Q: The target is an E3 ubiquitin-protein ligase from Chrysomeloidea, possibly just one domain of it, and the binder is a 70-residue minibinder.

Target sequence: MFKIKCKKCRNLLFNEDDSKRLLLNAHNLPVTTVPDICETVNDENTLYLNEEHLPSWITLRIEAEKWSKGRINCLHCDSRIGAFDFISGQKCSCRSNILPPVHIIKSKVDLIRLNLLT

Starting binder: NLLEEELEQLYQDFLAELAAAIAQGASAEEREKVLFKFLKKGMKYRRENPGDPSAKETVERIKKAYEELQ

Predicted structure:
């Protein structure tokens, strides 16, 4: 499990209870463990989010844009931390997949792994 | 093939909903909402069915039909 905090203002962005179901890889599959944020297995500076597990502050923003496309800003400091796009289709670098519709920019957040069993 | 049947149904539902909106005097904004609703659904099919061109083709059909019916 992990927390994701805004790098600028340090506020918690995502609840740790749902964190392992929140992340998708570029092929729309759940991420069961959080990789080292300095490691780019798929050469991505991007955390993809599962649209089924978004917090309400993000879903309200998406609804305001009629499920089209827009920016995701930190609730507290309003810095840009990501984006959503439900209607265009960016392909992953392998060209076989359309990327997940919602993402966070890794360099704008801190990803903190939680050790639940120690 | 079930995917092709679902996609054809999606396209027909789009046409029906857009035609109903036009018949009721829908504004440009209201018609655009119909477009976005169905584009979102088509893109979800594309993400869930990698390597199958049918969903891409259906999304393009929706865009083209929308433009022609304005």
């Amino acid at each position: 499990m992990f927390k994701i905090k805004c790098k600028k203002c340090r506020n918690l962005l995502f609840n740790e209870d749902d964190s392992k179901r929140l992340l998708l890889n570029a092929h729309n599959l759940p991420v069961t463990t959080v990789p080292d944020i300095c490691e780019t297995v798929n050469d991505e500076n991007t955390l993809y989010l599962n649209e089924e597990h978004l917090p309400s502050w993000i879903t309200l923003r998406i609804e305001a844009e009629k499920w089209s496309k827009g920016r995701i800003n930190c609730l507290h400091c309003d810095s840009r931390i990501g984006a959503f796009d439900f209607i265009s289709g960016q392909k992953c670098s392998c060209r076989s997949n359309i990327l997940p519709p919602v993402h966070i920019i890794k360099s704008k957040v801190d990803l903190i792994r939680l050790n639940l069993l120690t | 093939n079930l995917l092709e049947e679902e996609l054809e149904q999606l396209y027909q539902d789009f046409l029906a909903e857009l035609a109903a909106a036009i018949a009721q005097g829908a504004s440009a904004e209201e018609r655009e909402k119909v477009l976005f609703k169905f584009l979102k659904k088509g893109m979800k099919y594309r993400r869930e069915n990698p390597g199958d061109p049918s969903a891409k083709e259906t999304v393009e059909r929706i865009k083209k039909a929308y433009e022609e019916l304005q």

Where do they meet?

A: The site is made of target loops, including Lys66 to Ser68, Phe86 to Gly89 and Asn97 to Pro101, with Asn28, Glu51 and Lys91 nearby. The binder lays its second helix and the following loop across them. All structures and binding effects here are computed predictions, not laboratory measurements.

Q: What does the binder swap Ala55Gly, in the third helix, do?

A: It is computed to be favorable, and this design becomes the current lead. Neither alanine nor glycine keeps a steady contact with the target, so the contacts don't explain the gain.

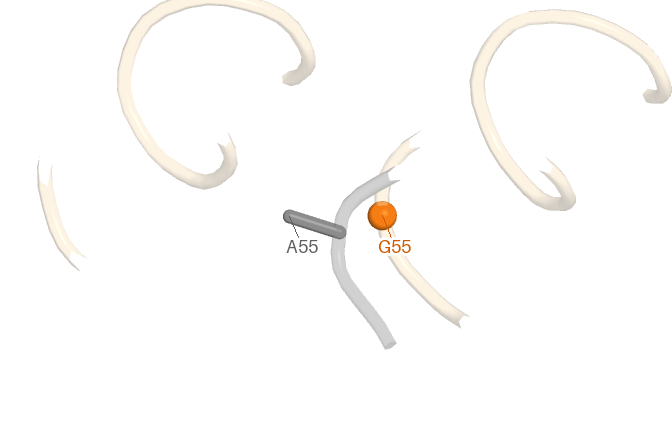
Close-up of Ala55Gly, with the old side chain in gray and the new in orange; target residues, blue in these views, are too distant to appear here. These views use one predicted model apiece and draw its polar contacts as dashes; the text goes by what most predictions agree on, which may be fewer bonds.

Q: What about Glu29Arg, early in the second helix?

A: That is predicted to be very harmful. In the current lead, the binder's Glu29 rests against the target's Lys66, whereas the arginine design has no reliable placement on the target. Putting a positive charge beside that lysine probably causes repulsion.

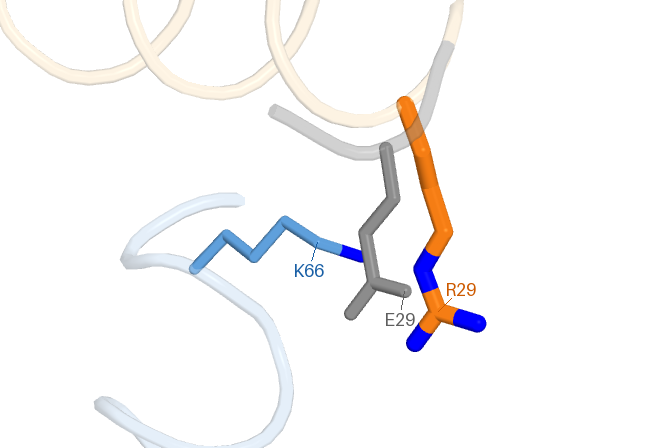
Glu29Arg, with the target's Lys66.

Q: And Pro50His, in the loop after that helix?

A: This swap is computed to be strongly unfavorable. Pro50 sits against the target's Asn97, and with histidine the binding arrangement becomes uncertain. Proline restricts the backbone, so it may hold the loop in a shape that suits the site.

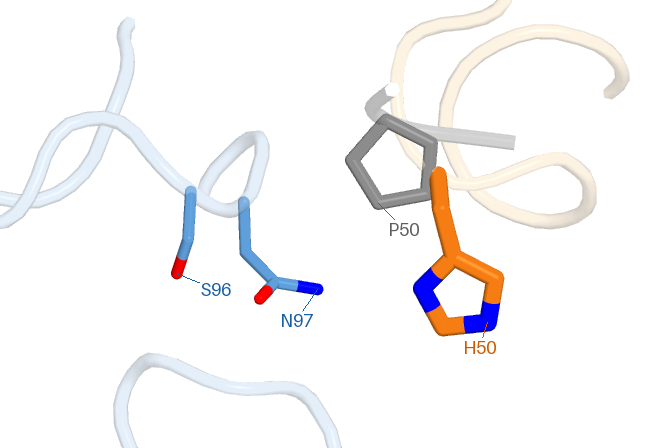
Pro50His, with the target's Ser96 and Asn97.

Q: How does Lys40Arg, midway along the second helix, fare?

A: It is predicted to be helpful, and joins Gly55 in the current lead. Both side chains lie against the target's Trp67 and Phe86, but arginine's flat, charged tip may suit aromatic rings better. Elsewhere, the binder's Met43 gains contact with the target's Gly89, and its Arg46 comes near the like-charged target Lys91.

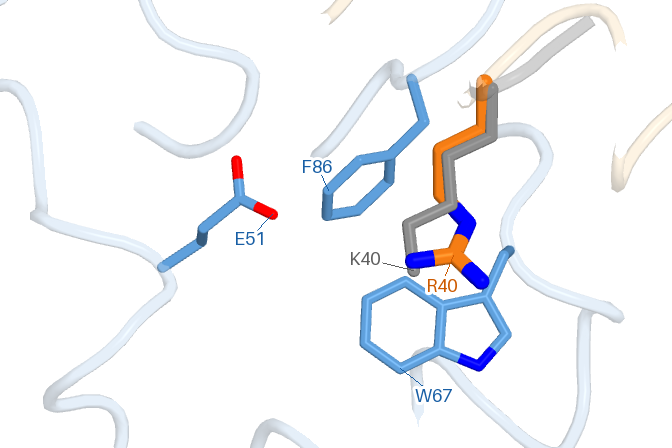
Lys40Arg, with the target's Glu51, Trp67 and Phe86.

Q: What happens with Leu39Met, next door?

A: The swap is predicted to be harmless but no real gain, so Leu39 stays. Either residue meets the target's Ile87, suggesting that both supply enough hydrophobic surface. Met43's contact with Gly89 and Arg46's approach to Lys91 disappear, with little net effect.

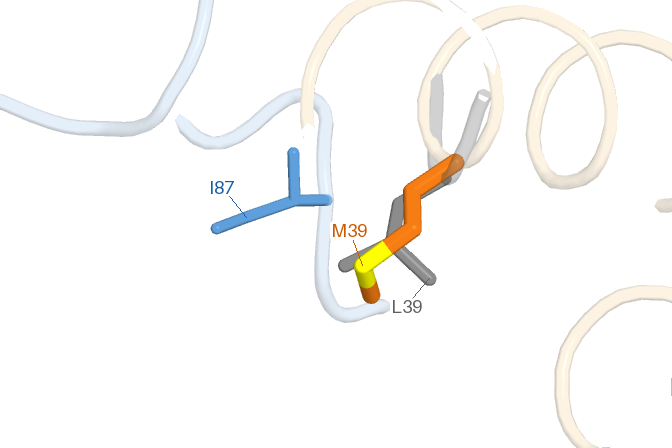
Leu39Met, with the target's Ile87.

Q: What about Phe36Tyr together with Arg40Trp?

A: The pair is computed to be highly unfavorable. In the current lead, Phe36 covers the target's Lys66, Ser68 and Ile87, while Arg40 lies on Trp67 and Phe86. The new design finds no dependable position. A bulky, uncharged tryptophan may fit poorly, but this design cannot separate the two swaps.

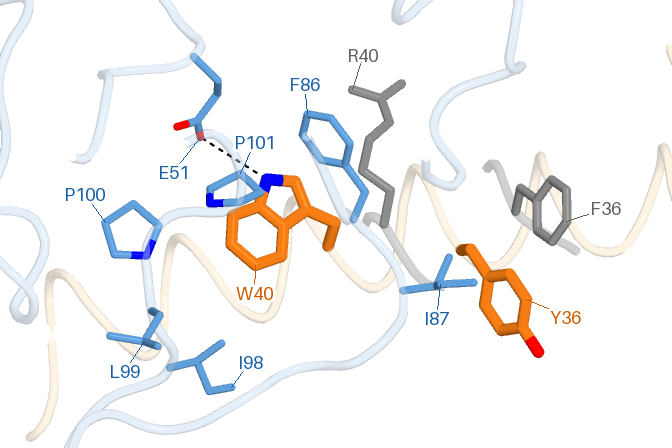
Phe36Tyr and Arg40Trp, with target residues including Glu51, Phe86, Ile87 and Pro101.

Q: And Arg40Ser?

A: It is predicted to be harmful, and Arg40 is kept. Serine only grazes the target's Trp67, Phe86 and Ile87, and is probably too short to replace arginine against the rings. A salt bridge between the binder's Glu32 and the target's Lys66 is also lost.

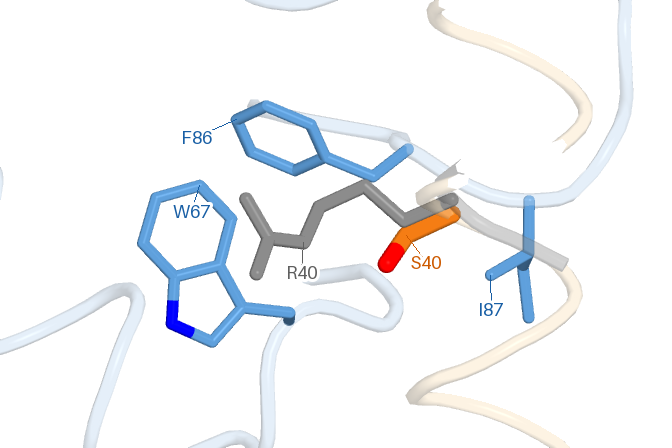
Arg40Ser, with the target's Trp67, Phe86 and Ile87.

Q: What does Glu29Gln do?

A: This one is computed to be about neutral, leaving the current lead in place. Glu29 forms a salt bridge with the target's Lys66 in that lead, and glutamine merely brushes the lysine. The bridge therefore seems dispensable, which suggests that arginine's trouble here came from what it added.

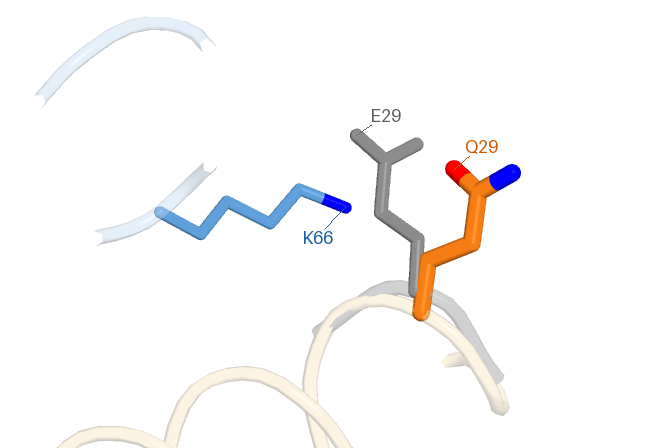
Glu29Gln, with the target's Lys66.

Q: How about Met43Arg, further along the second helix?

A: The swap is predicted to be severely harmful. Met43 nestles against the target's Ile87, Ser88 and Gly89, but with arginine the complex cannot be placed with confidence. A longer, charged side chain may be hard to accommodate so close to this uncharged stretch.

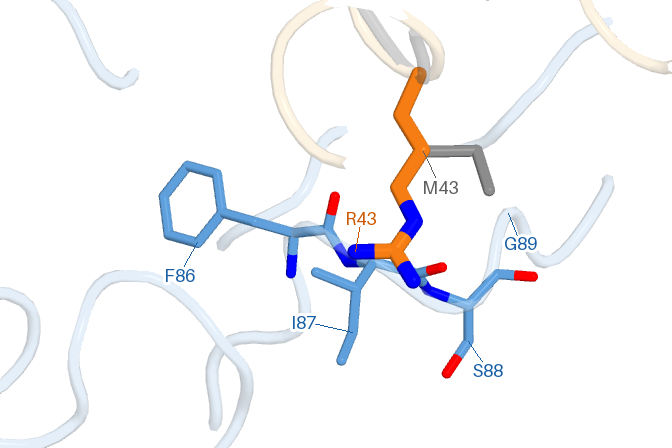
Met43Arg laid onto the earlier design's pose, with the target's Phe86, Ile87, Ser88 and Gly89.

Q: And Arg40Lys combined with Met43Tyr?

A: Together they are computed to be very unfavorable. Arg40's contacts with Trp67 and Phe86, and Met43's with Ile87 to Gly89, give way to an uncertain arrangement. Lysine held position 40 in earlier designs, so crowding by the tyrosine ring is a plausible cause, though it isn't isolated.

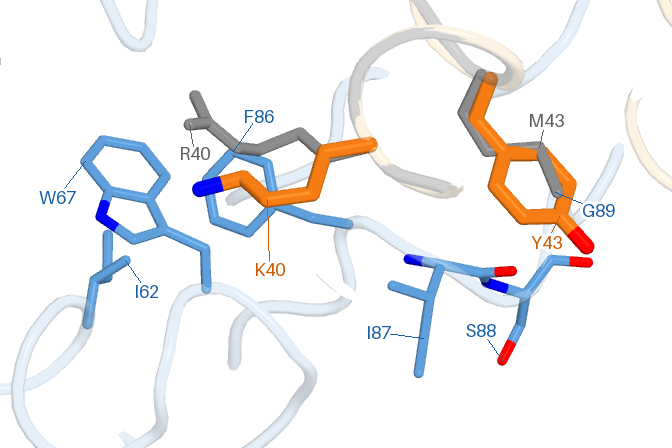
Arg40Lys and Met43Tyr laid onto the earlier design's pose, with target residues including Trp67, Phe86, Ile87 and Gly89.

Q: What comes of Phe36Leu?

A: It is predicted to be very harmful. Leucine still reaches the target's Lys66 and Ser68 but loses phenylalanine's contact with Ile87, and the binder's Leu39 loses Ile87 too. The broad ring seems to fill this spot in a way a smaller, branched side chain cannot.

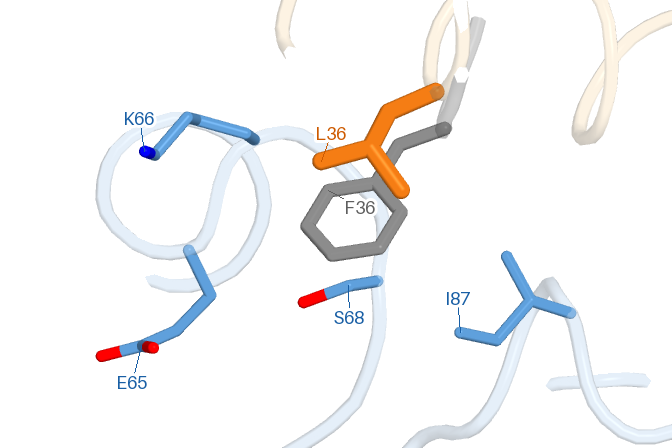
Phe36Leu, with the target's Glu65, Lys66, Ser68 and Ile87.

Q: What about Arg47Ile, near the end of the second helix?

A: That swap is computed to be strongly unfavorable. Arg47 lies against the target's Asn28, Ile98 and Pro101 and forms a salt bridge with Glu51. The isoleucine design has no trustworthy pose. Isoleucine offers hydrophobic surface, but lacks the reach and charge that probably matter here.

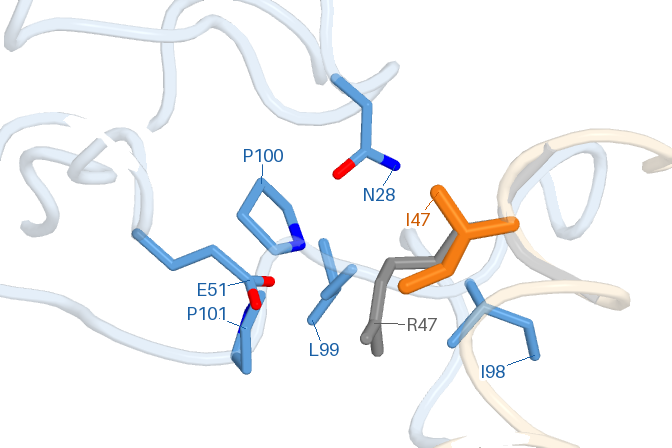
Arg47Ile laid onto the earlier design's pose, with target residues including Asn28, Glu51, Ile98 and Pro101.

Q: How do Met43Gln and Arg47Lys fare together?

A: They are predicted to be highly harmful. The placement becomes unreliable, with no assurance of the contacts Met43 made along Ile87 to Gly89 or those Arg47 made around Glu51. Lysine keeps the charge but lacks arginine's broad hydrogen-bonding tip. That could matter, although either swap might be responsible.

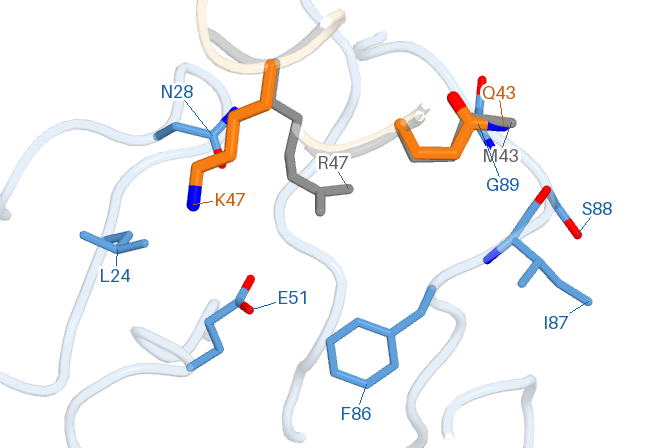
Met43Gln and Arg47Lys laid onto the earlier design's pose, with target residues including Asn28, Glu51, Ile87 and Gly89.

Q: And Glu29Gln with Arg40Met?

A: This design is computed to be very unfavorable. The current lead has Glu29 paired with Lys66 and Arg40 against Trp67 and Phe86, while the variant settles nowhere convincing. Since Glu29Gln alone changed little, methionine is the likelier cause, perhaps because it has length without a positive tip.

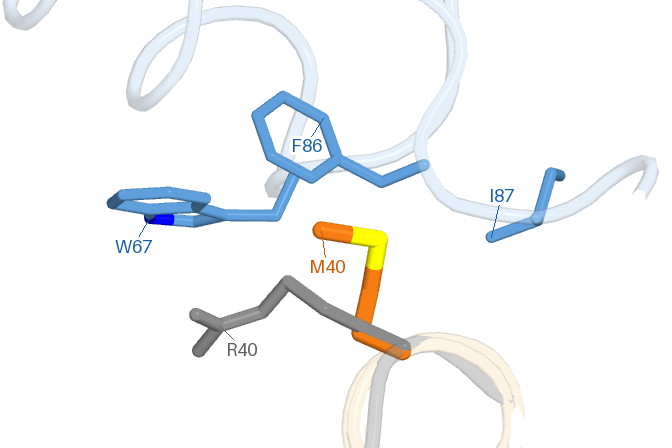
Arg40Met laid onto the earlier design's pose, with the target's Trp67, Phe86 and Ile87.

Q: What does Arg40Leu do?

A: It is predicted to be severely harmful. With leucine replacing arginine against the target's Trp67 and Phe86, no clear binding position emerges. Hydrophobicity alone apparently doesn't satisfy these rings, which may prefer a long cationic partner. The contacts don't explain why leucine fares worse than serine.

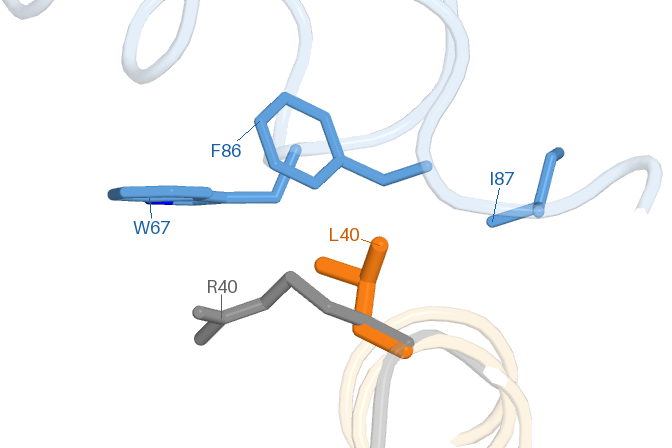
Arg40Leu laid onto the earlier design's pose, with the target's Trp67, Phe86 and Ile87.

Q: What about Glu29Lys plus Glu32Leu?

A: The combination is computed to be highly unfavorable. Both glutamates form salt bridges with the target's Lys66 in the current lead, and the variant's position is left in doubt. Removing both acids while adding a positive charge plausibly turns attraction into repulsion, but each swap's share is unknown.

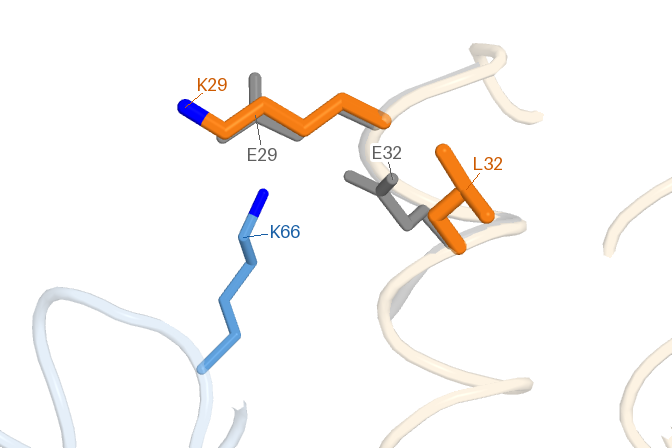
Glu29Lys and Glu32Leu, with the target's Lys66.

Q: And Arg47Asn?

A: The swap is predicted to be very harmful, and the binder again lacks a credible placement. Asparagine is polar but short and neutral. It cannot replace the salt bridge to the target's Glu51, and probably cannot span Asn28, Ile98 and Pro101 as arginine does.

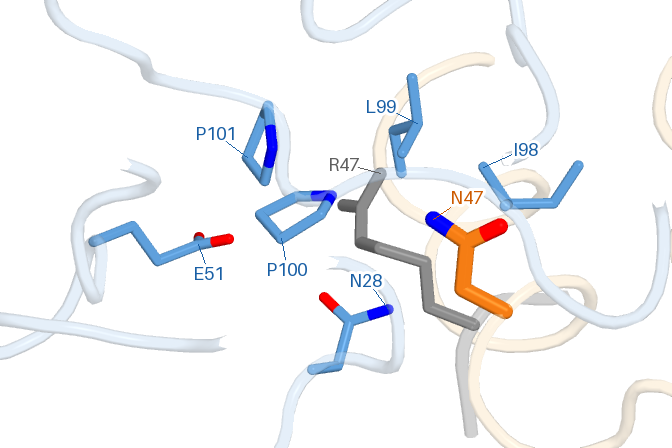
Arg47Asn laid onto the earlier design's pose, with target residues including Asn28, Glu51, Ile98 and Pro101.

Q: How do Phe36Tyr and Met43Gln fare together?

A: The pair is computed to be favorable, and both swaps enter the current lead. Tyr36 keeps phenylalanine's contacts with the target's Ser68 and Ile87, though not with Lys66. Gln43 lies against Ile87 and Gly89, as methionine did, and adds hydrogen bonds to the backbone of Ile87 and Ser88.

An amide suits the exposed backbone of a loop, so those bonds may explain the gain, but neither swap is tested alone. Both appeared earlier in unfavorable pairs, which now casts more suspicion on their partners there, Arg40Trp and Arg47Lys.

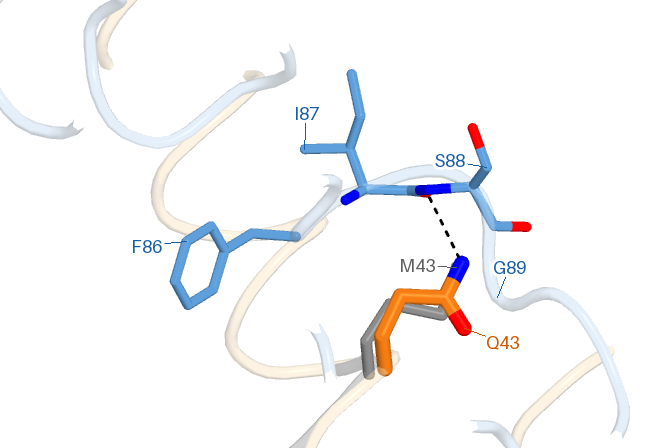
Met43Gln, with the target's Phe86, Ile87, Ser88 and Gly89.

Q: What happens with Tyr36Leu?

A: It is predicted to be strongly harmful, so Tyr36 stays. Leucine touches the target's Ser68 and Ile87, as tyrosine does, and Lys66 as well, so the list of contacts doesn't explain the loss. Together with Phe36Leu, this suggests that the aromatic ring's size or shape matters.

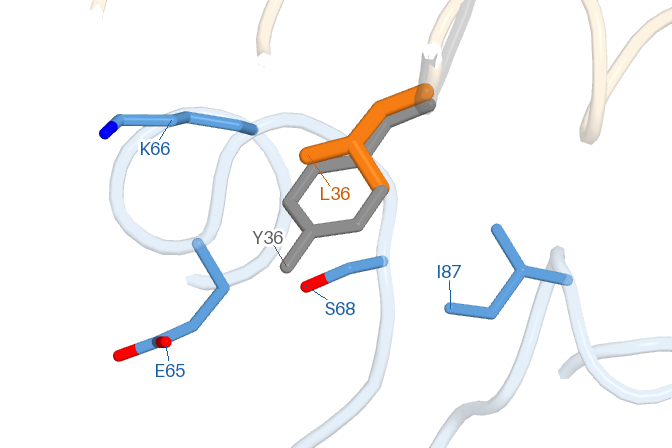
Tyr36Leu, with the target's Glu65, Lys66, Ser68 and Ile87.

Q: Which design is best overall?

A: The one carrying Phe36Tyr, Lys40Arg, Met43Gln and Ala55Gly. It is computed to be far more favorable than the start, with a confidently predicted interface.

Final binder: NLLEEELEQLYQDFLAELAAAIAQGASAEEREKVLYKFLRKGQKYRRENPGDPSGKETVERIKKAYEELQ

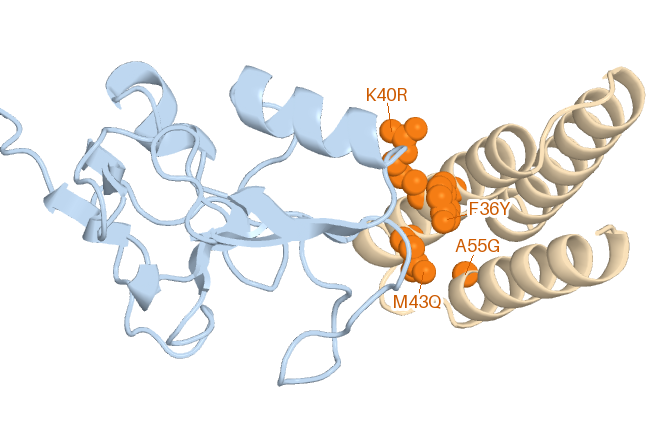
The whole final complex, with the target in pale blue, the binder in pale orange and the side chains that differ from the start as orange spheres.

Q: What does this target want from a binder?

A: The predictions favor one helix spanning the loops, with binder positions 36, 40, 43 and 47 carrying the interface. They favor an aromatic ring at 36, against the target's Ser68 and Ile87, and a long positive side chain at 40, preferably arginine, against Trp67 and Phe86. At 43 they favor glutamine bonding to the loop backbone, at least alongside Tyr36, with methionine also workable. At 47 they favor arginine, which reaches Glu51 while lying against Asn28, Ile98 and Pro101.

Around that core, the binder's Lys33 meets the target's Lys66, Arg46 meets Ile98 and Pro50 meets Asn97. Leucine or methionine serves at 39, glutamate or glutamine serves at 29, and glycine is favored over alanine at 55 for reasons the contacts don't reveal.

The predictions argue against a positive charge at 29, leucine at 36, short or purely hydrophobic residues at 40, arginine and probably tyrosine at 43, shorter replacements for Arg47, and histidine in place of Pro50.